The binder covers a surface formed by two helices and their adjoining loops on a phosphotyrosine protein phosphatase from Flavobacteriia, a patch that mixes tyrosines with polar and charged side chains. The structures and binding effects described here all come from computation, not from experiment.

Target sequence: MMSYNYLFICSANKDRSKTAEDYFSTQYPNLNFESAGTNKVICDQLGTNYITLKKIENAYKIFVMENKHRDAIQKTFGYQHYNKIIVLNIKDVYQYGSKDLIDVLEKNVQIDY

Starting antibody Fv: VH: QVQLQESGPGLVAPSQSLSITCTVSGFSLTEESVNWVRQPPGKGLEWLGMIRWNGDENYNSALKSRLSISKDNSKSQVFLKMNSLHTDDTARYYCARGSVIGLDYWGQGTTLTVSS VL: DIVLTQSPASLSASVGETVTITCRASGNIGKVLAWYQQKQGKSPQLLVYYTSNLEDGVPSRFSGSGSGTQYSLKINSLQPDDFGSYYCQHGVRFLRTFGGGTKLEIK

Predicted structure:
């Protein structure tokens, strides 16, 4: 059994990336999904997960919502992970768990299994 | 205007097969998923399966050996086939649009009676 | 497979009362739970999705809550139009199961 770890990234780890982690975990219970945010101040204020080198290194694929999230990862941890970063181009206009957000996630995230 | 409409044979004998068509309008089958749900007279709702926007199919595990769902995107039609009918399959059959988080538009349903 | 147990199976209440219907799952459903209303002779209608999100056009007197295996639908200040049957439904593993239903009747 392959040990695939998928990591979803947005700024605050409140709406987009957290929805992705929770939703895909319910649909693919045999796979591992995590999420984190790139803005440490906001993540600390909300009690959400800030990105760590360990999460980045353990990920099989890293799905970022926007280019700025990829840029933040590369600024913080360097460019050695660029081959596993996929930019989804999902704008910050969705609430956690909304139908429209889940719809765009399903259509844009490809899960290898 | 999102609409779904079921059409089926009405009456079928036991051991035969059922074929019901869901004709949709107001949305594309390449963008939305369609589900089949049935309701026996006086009883609750039972999910049968779905066909997703990408063509993936998922079925009620208790019934999947007898079910097949397919679609024709260009005709805006979704098809439910069920084999080996018995009287317990008597129900109103609905098609409904939506993802796994909720079915937001429903057809009126069509009644199937399975009787000798 | 996950089984949903709705309670109560039937409920009598008066206009203006507040009622709560519960849905218990046999396993964790991760908030992927919807509520439907079905009036006699009509197709079901989506009320709530993903535990607590109201479908467009649903009055705010409806609210959903829960996590893990325990979920509830609350209807504040019942109106005549609220009487009918209510169903919960999960959507984990791209599968779905409905609860057994709750019939809400006028007292």
């Amino acid at each position: 059994m392959m040990s695939y770890n998928y990591l979803f990234i947005c700024s605050a780890n409140k709406d987009r990336s957290k929805t992705a982690e929770d939703y895909f975990s319910t649909q693919y219970p045999n796979l591992n999904f995590e999420s984190a945010g790139t803005n440490k101040v906001i993540c600390d204020q909300l009690g959400t997960n800030y990105i760590t080198l360990k999460k980045i290194e353990n990920a099989y694929k890293i799905f970022v919502m926007e280019n700025k999230h990829r840029d933040a990862i590369q600024k913080t941890f360097g460019y050695q992970h660029y081959n596993k970063i996929i930019v989804l181009n999902i704008k910050d206009v969705y609430q956690y768990g909304s139908k429209d957000l889940i719809d765009v996630l399903e259509k844009n995230v490809q899960i290898d299994y | 205007q999102v609409q779904l409409q079921e059409s089926g044979p009405g009456l079928v004998a036991p051991s035969q097969s059922l074929s019901i068509t869901c004709t949709v309008s107001g949305f594309s089958l390449t963008e939305e998923s369609v589900n089949w749900v049935r309701q026996p007279p006086g009883k609750g709702l039972e999910w049968l399966g779905m066909i997703r926007w990408n063509g993936d199919e998922n079925y009620n595990s208790a019934l999947k050996s007898r079910l097949s769902i397919s679609k024709d995107n260009s005709k805006s039609q979704v098809f439910l086939k069920m084999n080996s009918l018995h009287t317990d399959d008597t129900a109103r059959y609905y098609c409904a649009r939506g993802s796994v988080i909720g079915l937001d538009y429903w057809g009126q349903g069509t009644t199937l009676t399975v009787s000798s | 497979d996950i089984v949903l147990t709705q309670s109560p199976a039937s409920l009598s209440a008066s206009v203006g009362e507040t009622v709560t219907i519960t849905c218990r799952a046999s396993g964790n459903i991760g908030k992927v739970l919807a509520w439907y209303q079905q009036k006699q002779g009509k197709s079901p209608q989506l009320l709530v999705y993903y535990t607590s999100n109201l479908e467009d056009g649903v009055p705010s007197r409806f609210s959903g809550s829960g996590s893990g295996t325990q979920y509830s639908l609350k209807i504040n200040s019942l109106q005549p139009d609220d009487f009918g049957s209510y169903y919960c439904q999960h959507g984990v593993r791209f599968l779905r199961t409905f609860g057994g239903g709750t019939k809400l009747e006028i007292k």

Numbering is sequential along each chain and follows no antibody scheme. Binder residues are marked VH or VL, and unmarked residues belong to the target. Each variant is built on, and compared with, the best design so far, called the working design.

Variant 1 combines VH E31N with VL Y50F and G91D. VH Glu31 and VL Gly91 make backbone hydrogen bonds to Lys107 and Gln27, respectively, and VL Tyr50 lies against Tyr96, Gly97 and Ile102. The predicted outcome is a large loss of affinity. No reliable binding pose emerges, so the cause is uncertain, although an aspartate may fit poorly in the space left by a glycine.

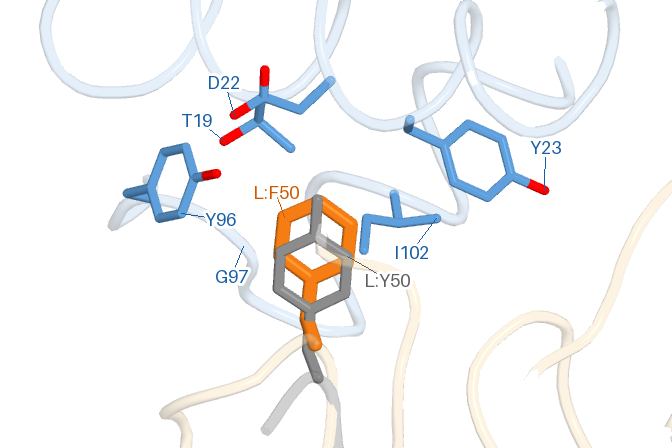
VL Y50F near target Tyr23, Tyr96, Gly97 and Ile102, with the old side chain gray, the new one orange and target residues blue. These views use one predicted model apiece and draw its polar contacts as dashes; the discussion ignores those that don't recur across predictions.

Variant 2 carries VH R52F with VL G30Y and Y49R. VH Arg52 forms a salt bridge with Glu106, VL Gly30 grazes Thr26, and the framework residue VL Tyr49 rests on Ser98 and Lys99. Introducing these substitutions sharply lowers predicted affinity. The complex cannot be modelled with confidence. Removing a salt bridge and placing a positive charge beside Lys99 are both plausible causes.

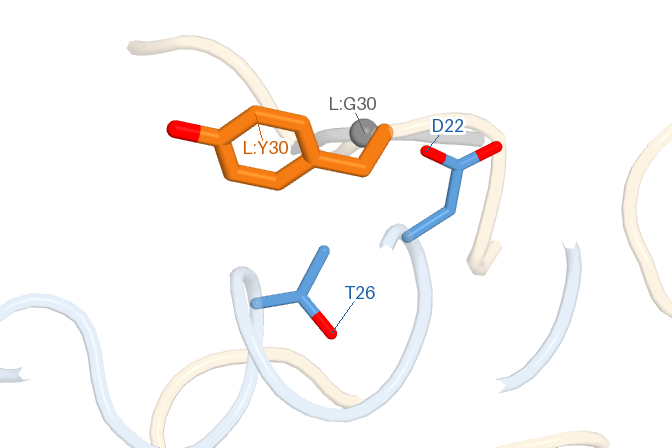
VL G30Y, overlaid on the earlier design's pose, with target Asp22 and Thr26.

Variant 3 makes VH I101L and D104Y with VL R93G. In CDR-H3, VH Ile101 contacts Tyr23, Lys99 and Ile102, and VH Asp104 pairs with Lys99. VL Arg93 touches Pro29 and hydrogen-bonds through its backbone to Thr26 and Gln27. The set appears to impair modelled binding severely. No dependable pose is found, perhaps because a charge pair is lost and glycine loosens CDR-L3.

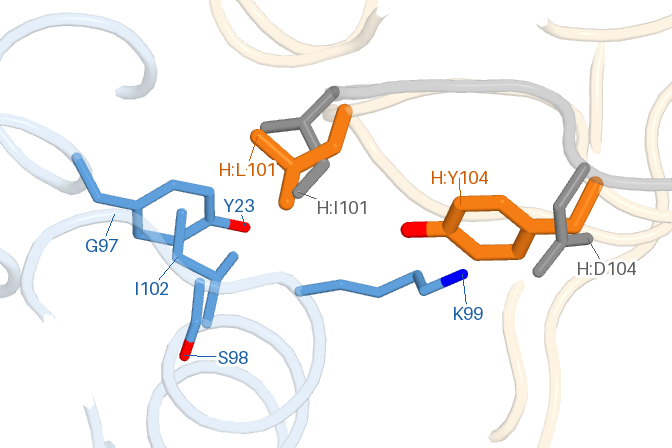
VH I101L and D104Y with target Tyr23, Lys99 and Ile102.

Variant 4 joins VH E31R to VL G30S and E55G. The VH Glu31 backbone bonds to Lys107, VL Gly30 lightly touches Thr26, and VL Glu55 makes a salt bridge with Lys99. When these substitutions enter the working design, predicted binding declines steeply, so the starting sequence stays. The pose is uncertain, but removing an acid near each of two target lysines probably worsens the charge match.

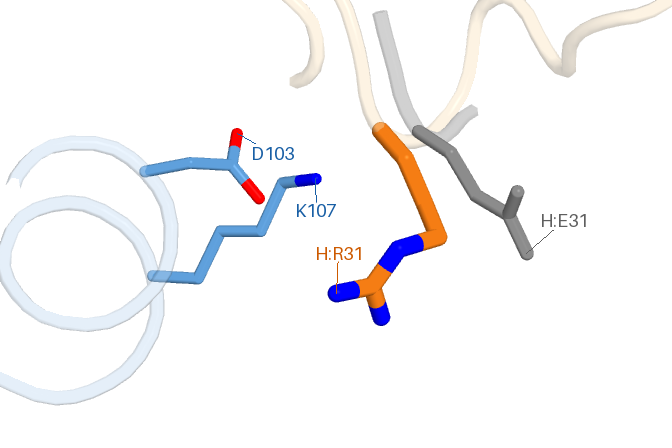
VH E31R, overlaid on the earlier design's pose, with target Asp103 and Lys107.

Variant 5 carries VL I29V, V32N and R93Q. VL Ile29 grazes Thr26, VL Val32 packs against it, and VL Arg93 engages Thr26, Gln27 and Pro29. Predicted binding under these substitutions is improved, and the variant becomes the working design. VL Gln93 keeps both backbone bonds and the Pro29 contact, suggesting that they need no positive charge, while VL Asn32 sits lightly against Tyr23, Thr26 and Gln27. VL Lys31 now meets Tyr96 and VL Val92 meets Thr26, though VL Phe94 loses a backbone bond to Gln27. The gain may reflect a better seating of the light-chain loops as a whole.

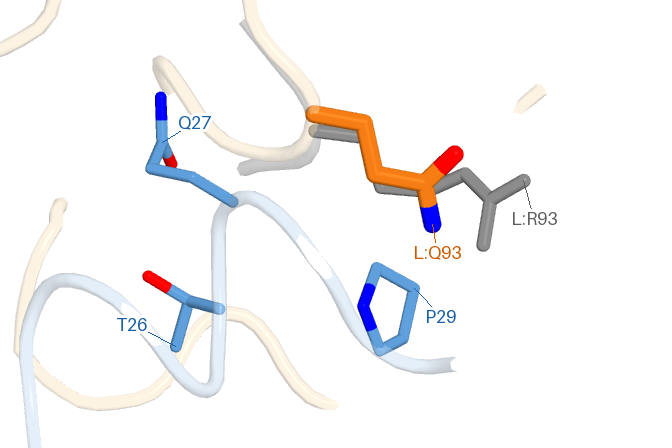
VL R93Q with target Thr26, Gln27 and Pro29.

Variant 6 combines VH V100S with VL Q93R and R96M. VH Val100 leans on Tyr23, VL Gln93 holds the contacts just described, and VL Arg96 has no persistent partner on the target. Once these substitutions are made, the computed interaction is badly undermined. No credible pose results. Replacing a hydrophobic contact on Tyr23 with a small polar side chain is one possible reason.

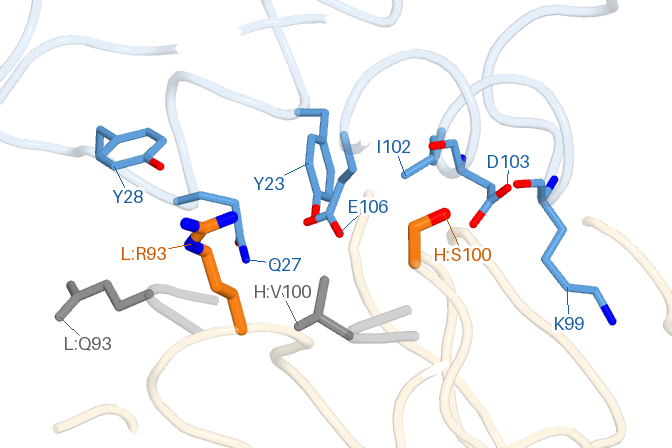
VH V100S and VL Q93R, overlaid on the earlier design's pose, with target Tyr23, Gln27, Tyr28 and Ile102.

Variant 7 makes VH D104E with VL Y50V and E55D. Both original acids pair with Lys99, and VL Tyr50 covers Tyr96, Gly97 and Ile102. The predicted outcome is a loss of affinity. Both salt bridges survive and VL Phe94 regains its bond to Gln27, but VL Val50 reaches only Gly97, and VL Lys31 leaves Tyr96. Reduced packing after removal of the aromatic ring seems a likelier cause than the altered length of the acids.

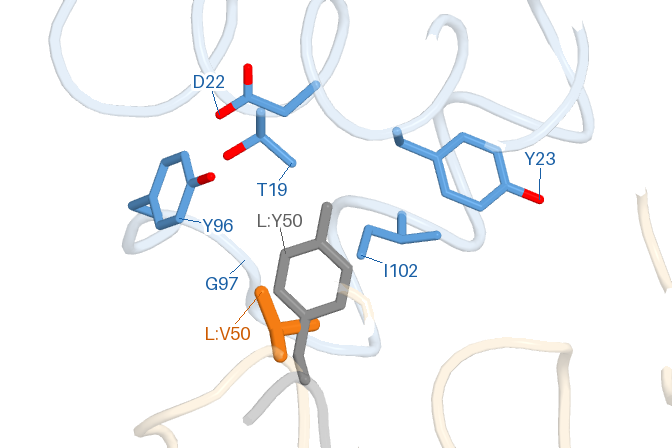
VL Y50V with target Tyr23, Tyr96, Gly97 and Ile102.

Variant 8 carries VH D104Y with VL N32Q and V92H. VH Asp104 pairs with Lys99, VL Asn32 skims Tyr23, Thr26 and Gln27, and VL Val92 contacts Thr26. Introducing the three lowers predicted affinity. VL Gln32 packs against Tyr23 and Thr26 and bonds to Gln27, VL His92 keeps the Thr26 contact, and VL Phe94 recovers its backbone bond. However, VH Tyr104 only rests against Lys99, and VL Lys31 loses Tyr96. The missing salt bridge may outweigh the added contacts.

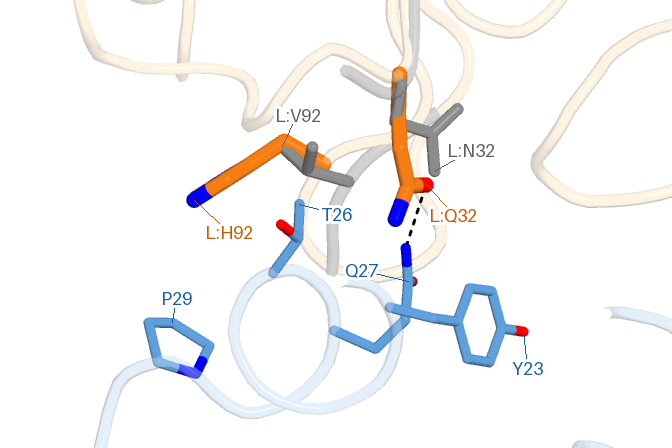
VL N32Q and V92H with target Tyr23, Thr26, Gln27 and Pro29.

Variant 9 joins VH E31P to VL Y49D and F94W. VH Glu31 bonds to Lys107 through its backbone, VL Tyr49 lies on Ser98 and Lys99, and VL Phe94 on Gln27 and Tyr28. The combination appears to impair predicted binding greatly. Without a trustworthy pose, contacts cannot explain this. Proline could distort CDR-H1, aspartate gives up an aromatic surface, and tryptophan may be too large.

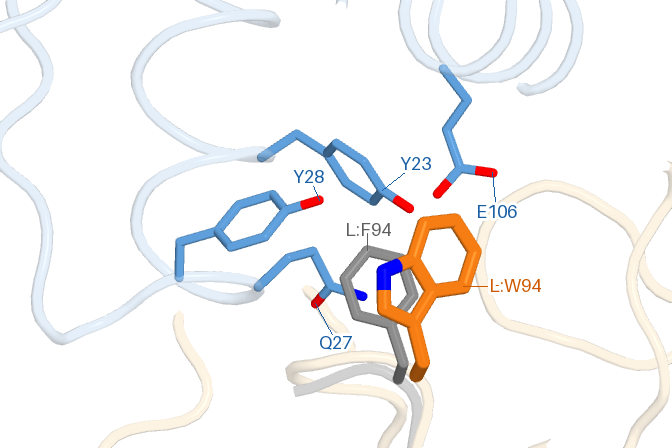
VL F94W, overlaid on the earlier design's pose, with target Tyr23, Gln27, Tyr28 and Glu106.

Variant 10 alters CDR-H3 with VH S99L, V100P and G102L. Of the original residues, only VH Val100 makes a lasting contact, with Tyr23. When these substitutions are introduced, predicted binding improves, and all three are carried forward. VH Leu99 packs against Lys99 and Asp103, VH Pro100 against Tyr23, Ile102, Asp103 and Glu106, and VH Leu102 against Lys99. VH Ile101 gives up its Lys99 contact, and VH Glu32 gains a salt bridge with Lys107. The leucines probably bury the aliphatic parts of charged helix residues, while proline may steady the loop.

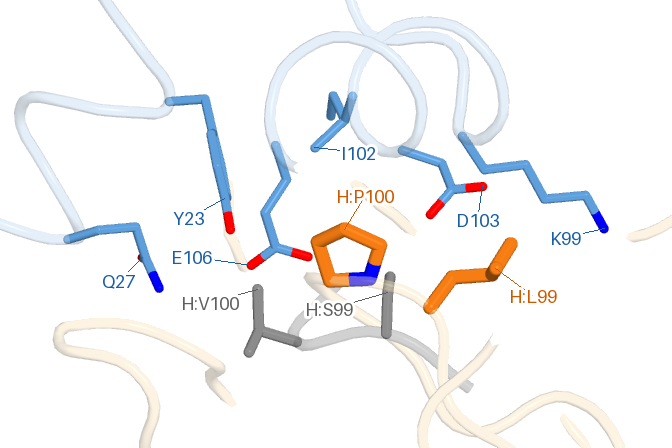
VH V100P and S99L with target Tyr23, Lys99, Ile102, Asp103 and Glu106.

Variant 11 combines VH E32R with VL K31N and R96M. VH Glu32 pairs with Lys107 but lies near the like-charged Asp103, VL Lys31 touches Tyr96, and VL Arg96 makes no stable target contact. Computed binding under these substitutions is improved, and the variant becomes the working design. VH Arg32 pairs with Asp103 while lying near Lys107, exchanging one attraction and repulsion for another. VL Asn31 hydrogen-bonds to Tyr96 and VL Tyr50 to the Tyr23 backbone, although VH Pro100 loses Ile102 and Asp103. VL Met96 still has no steady partner. The new hydrogen bonds or a better-placed salt bridge could account for the gain.

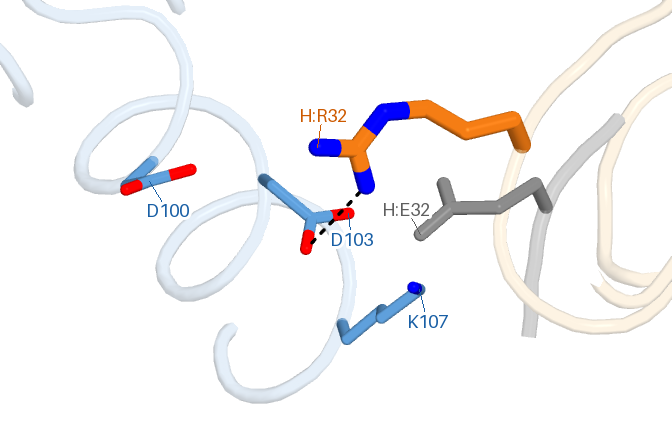
VH E32R with target Asp100, Asp103 and Lys107.

Variant 12 makes VH I101G with VL N31S and Y49I. VH Ile101 contacts Tyr23 and Ile102, VL Asn31 bonds to Tyr96, and VL Tyr49 covers Ser98 and Lys99. Once these substitutions are made, the predicted interaction is greatly weakened. VL Ile49 retains both partners, but VH Gly101 loses hold of the target and VL Ser31 merely brushes Thr26 and Tyr96. A backbone bond to Gln27 passes from VL Gly91 to VL Gln93. Lost hydrophobic packing and the missing Tyr96 bond are the likely costs.

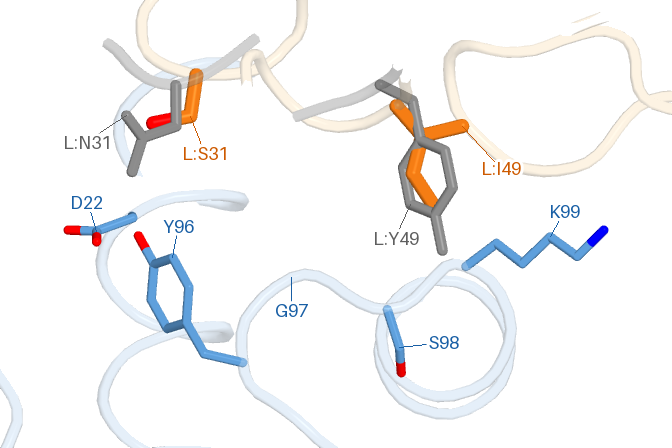
VL Y49I and N31S with target Tyr96, Ser98 and Lys99.

Variant 13 carries VH P100N and D104Y with VL Y49H. VH Pro100 sits against Tyr23 and Glu106, VH Asp104 pairs with Lys99, and VL Tyr49 contacts Ser98 and Lys99. The predicted outcome is a large loss of affinity. The binder cannot be placed reliably. The result echoes earlier variants that put a polar residue at VH 100 or removed the acid at VH 104, and either could contribute.

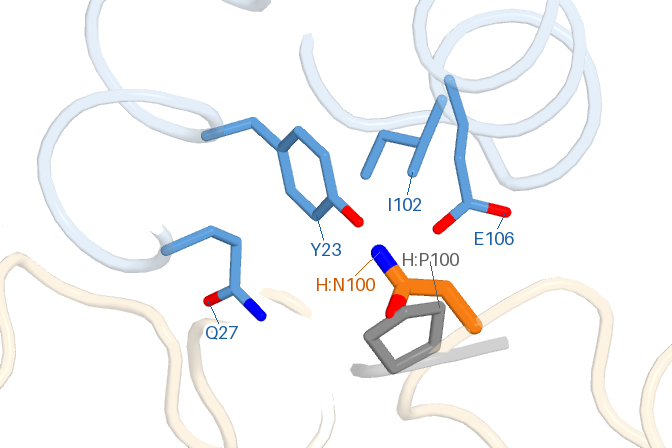
VH P100N, overlaid on the earlier design's pose, with target Tyr23, Ile102 and Glu106.

Variant 14 joins VH E31D and L99I to VL Q93R. VH Glu31 bonds to Lys107, VH Leu99 touches Lys99 and Asp103, and VL Gln93 engages Thr26 and Pro29. Introducing these substitutions leaves predicted affinity about the same, and they are not adopted. Those contacts all persist, while VH Ile99 adds Ile102 and VH Pro100 loses Tyr23. The tolerance probably arises because two changes are conservative and the hydrogen bonds use the binder's backbone. With VL Q93R and R96M each accommodated in another setting, VH V100S becomes the main suspect in variant 6, though it is not tested alone.

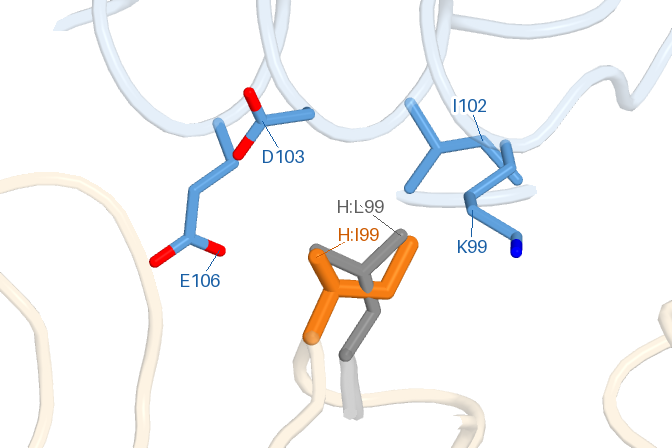
VH L99I with target Lys99, Ile102, Asp103 and Glu106.

Variant 15 makes VL N32F, N53D and G91I. In the working design, VL Asn32 and the VL Gly91 backbone hydrogen-bond to Gln27, and VL Asn53 bonds to the backbone of Tyr96 and Gly97. The set appears to impair modelled binding severely. VL Phe32 packs against Asp22, Tyr23, Thr26 and Ile102, VL Ile91 keeps its backbone bond, and VH Pro100 and VL Tyr50 gain contacts. Yet VL Asp53 disengages, and the links from VH Asp104 to Lys99, VL Asn31 to Tyr96 and VL Tyr49 to Ser98 disappear. Aspartate lacks asparagine's amide donor, and the added bulk may shift the binder away from its polar partners.

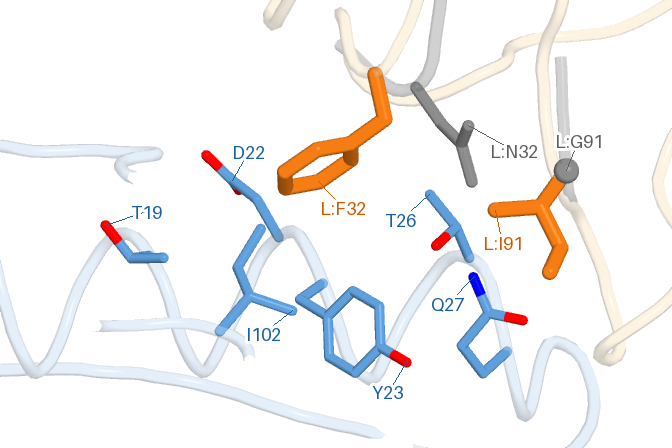
VL N32F and G91I with target Asp22, Tyr23, Thr26, Gln27 and Ile102.

The best design overall is variant 11, which has a confidently modelled interface and is predicted to bind far better than the starting Fv. It carries VH E32R, S99L, V100P and G102L with VL I29V, K31N, V32N, R93Q and R96M.

Final sequence: VH: QVQLQESGPGLVAPSQSLSITCTVSGFSLTERSVNWVRQPPGKGLEWLGMIRWNGDENYNSALKSRLSISKDNSKSQVFLKMNSLHTDDTARYYCARGLPILLDYWGQGTTLTVSS VL: DIVLTQSPASLSASVGETVTITCRASGNVGNNLAWYQQKQGKSPQLLVYYTSNLEDGVPSRFSGSGSGTQYSLKINSLQPDDFGSYYCQHGVQFLMTFGGGTKLEIK

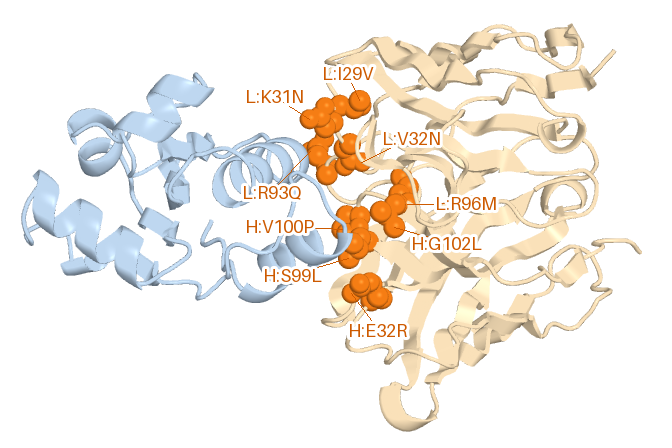
The whole final complex, with the target pale blue, the binder pale orange and side chains that differ from the start shown as orange spheres.

Because substitutions always come in groups, preferences at single positions remain inferences. The predictions favor a nonpolar CDR-H3 over Tyr23 and the helix running from Lys99 to Glu106, with leucine or isoleucine at VH 99 followed by VH Pro100, Ile101 and Leu102. They favor surrounding Lys99 with VL Tyr49 and acids at VH 104 and VL 55. Further along that helix, VH Arg32 and Arg52 match Asp103 and Glu106, while VH Trp53 and an acidic VH 31 lie by Lys107. In the light chain, they favor aromatic packing from VL Tyr50 and Phe94, asparagines at VL 31, 32 and 53 for hydrogen bonds to Tyr96, Gln27 and Gly97, and backbone bonds from VL Gly91 and Gln93 to Gln27 and Thr26. They argue against removing either acid beside Lys99, replacing VL Tyr49 or Tyr50, making VH 100 polar, stripping the side chain from VH 101, or adding bulk at VL 32 and 91.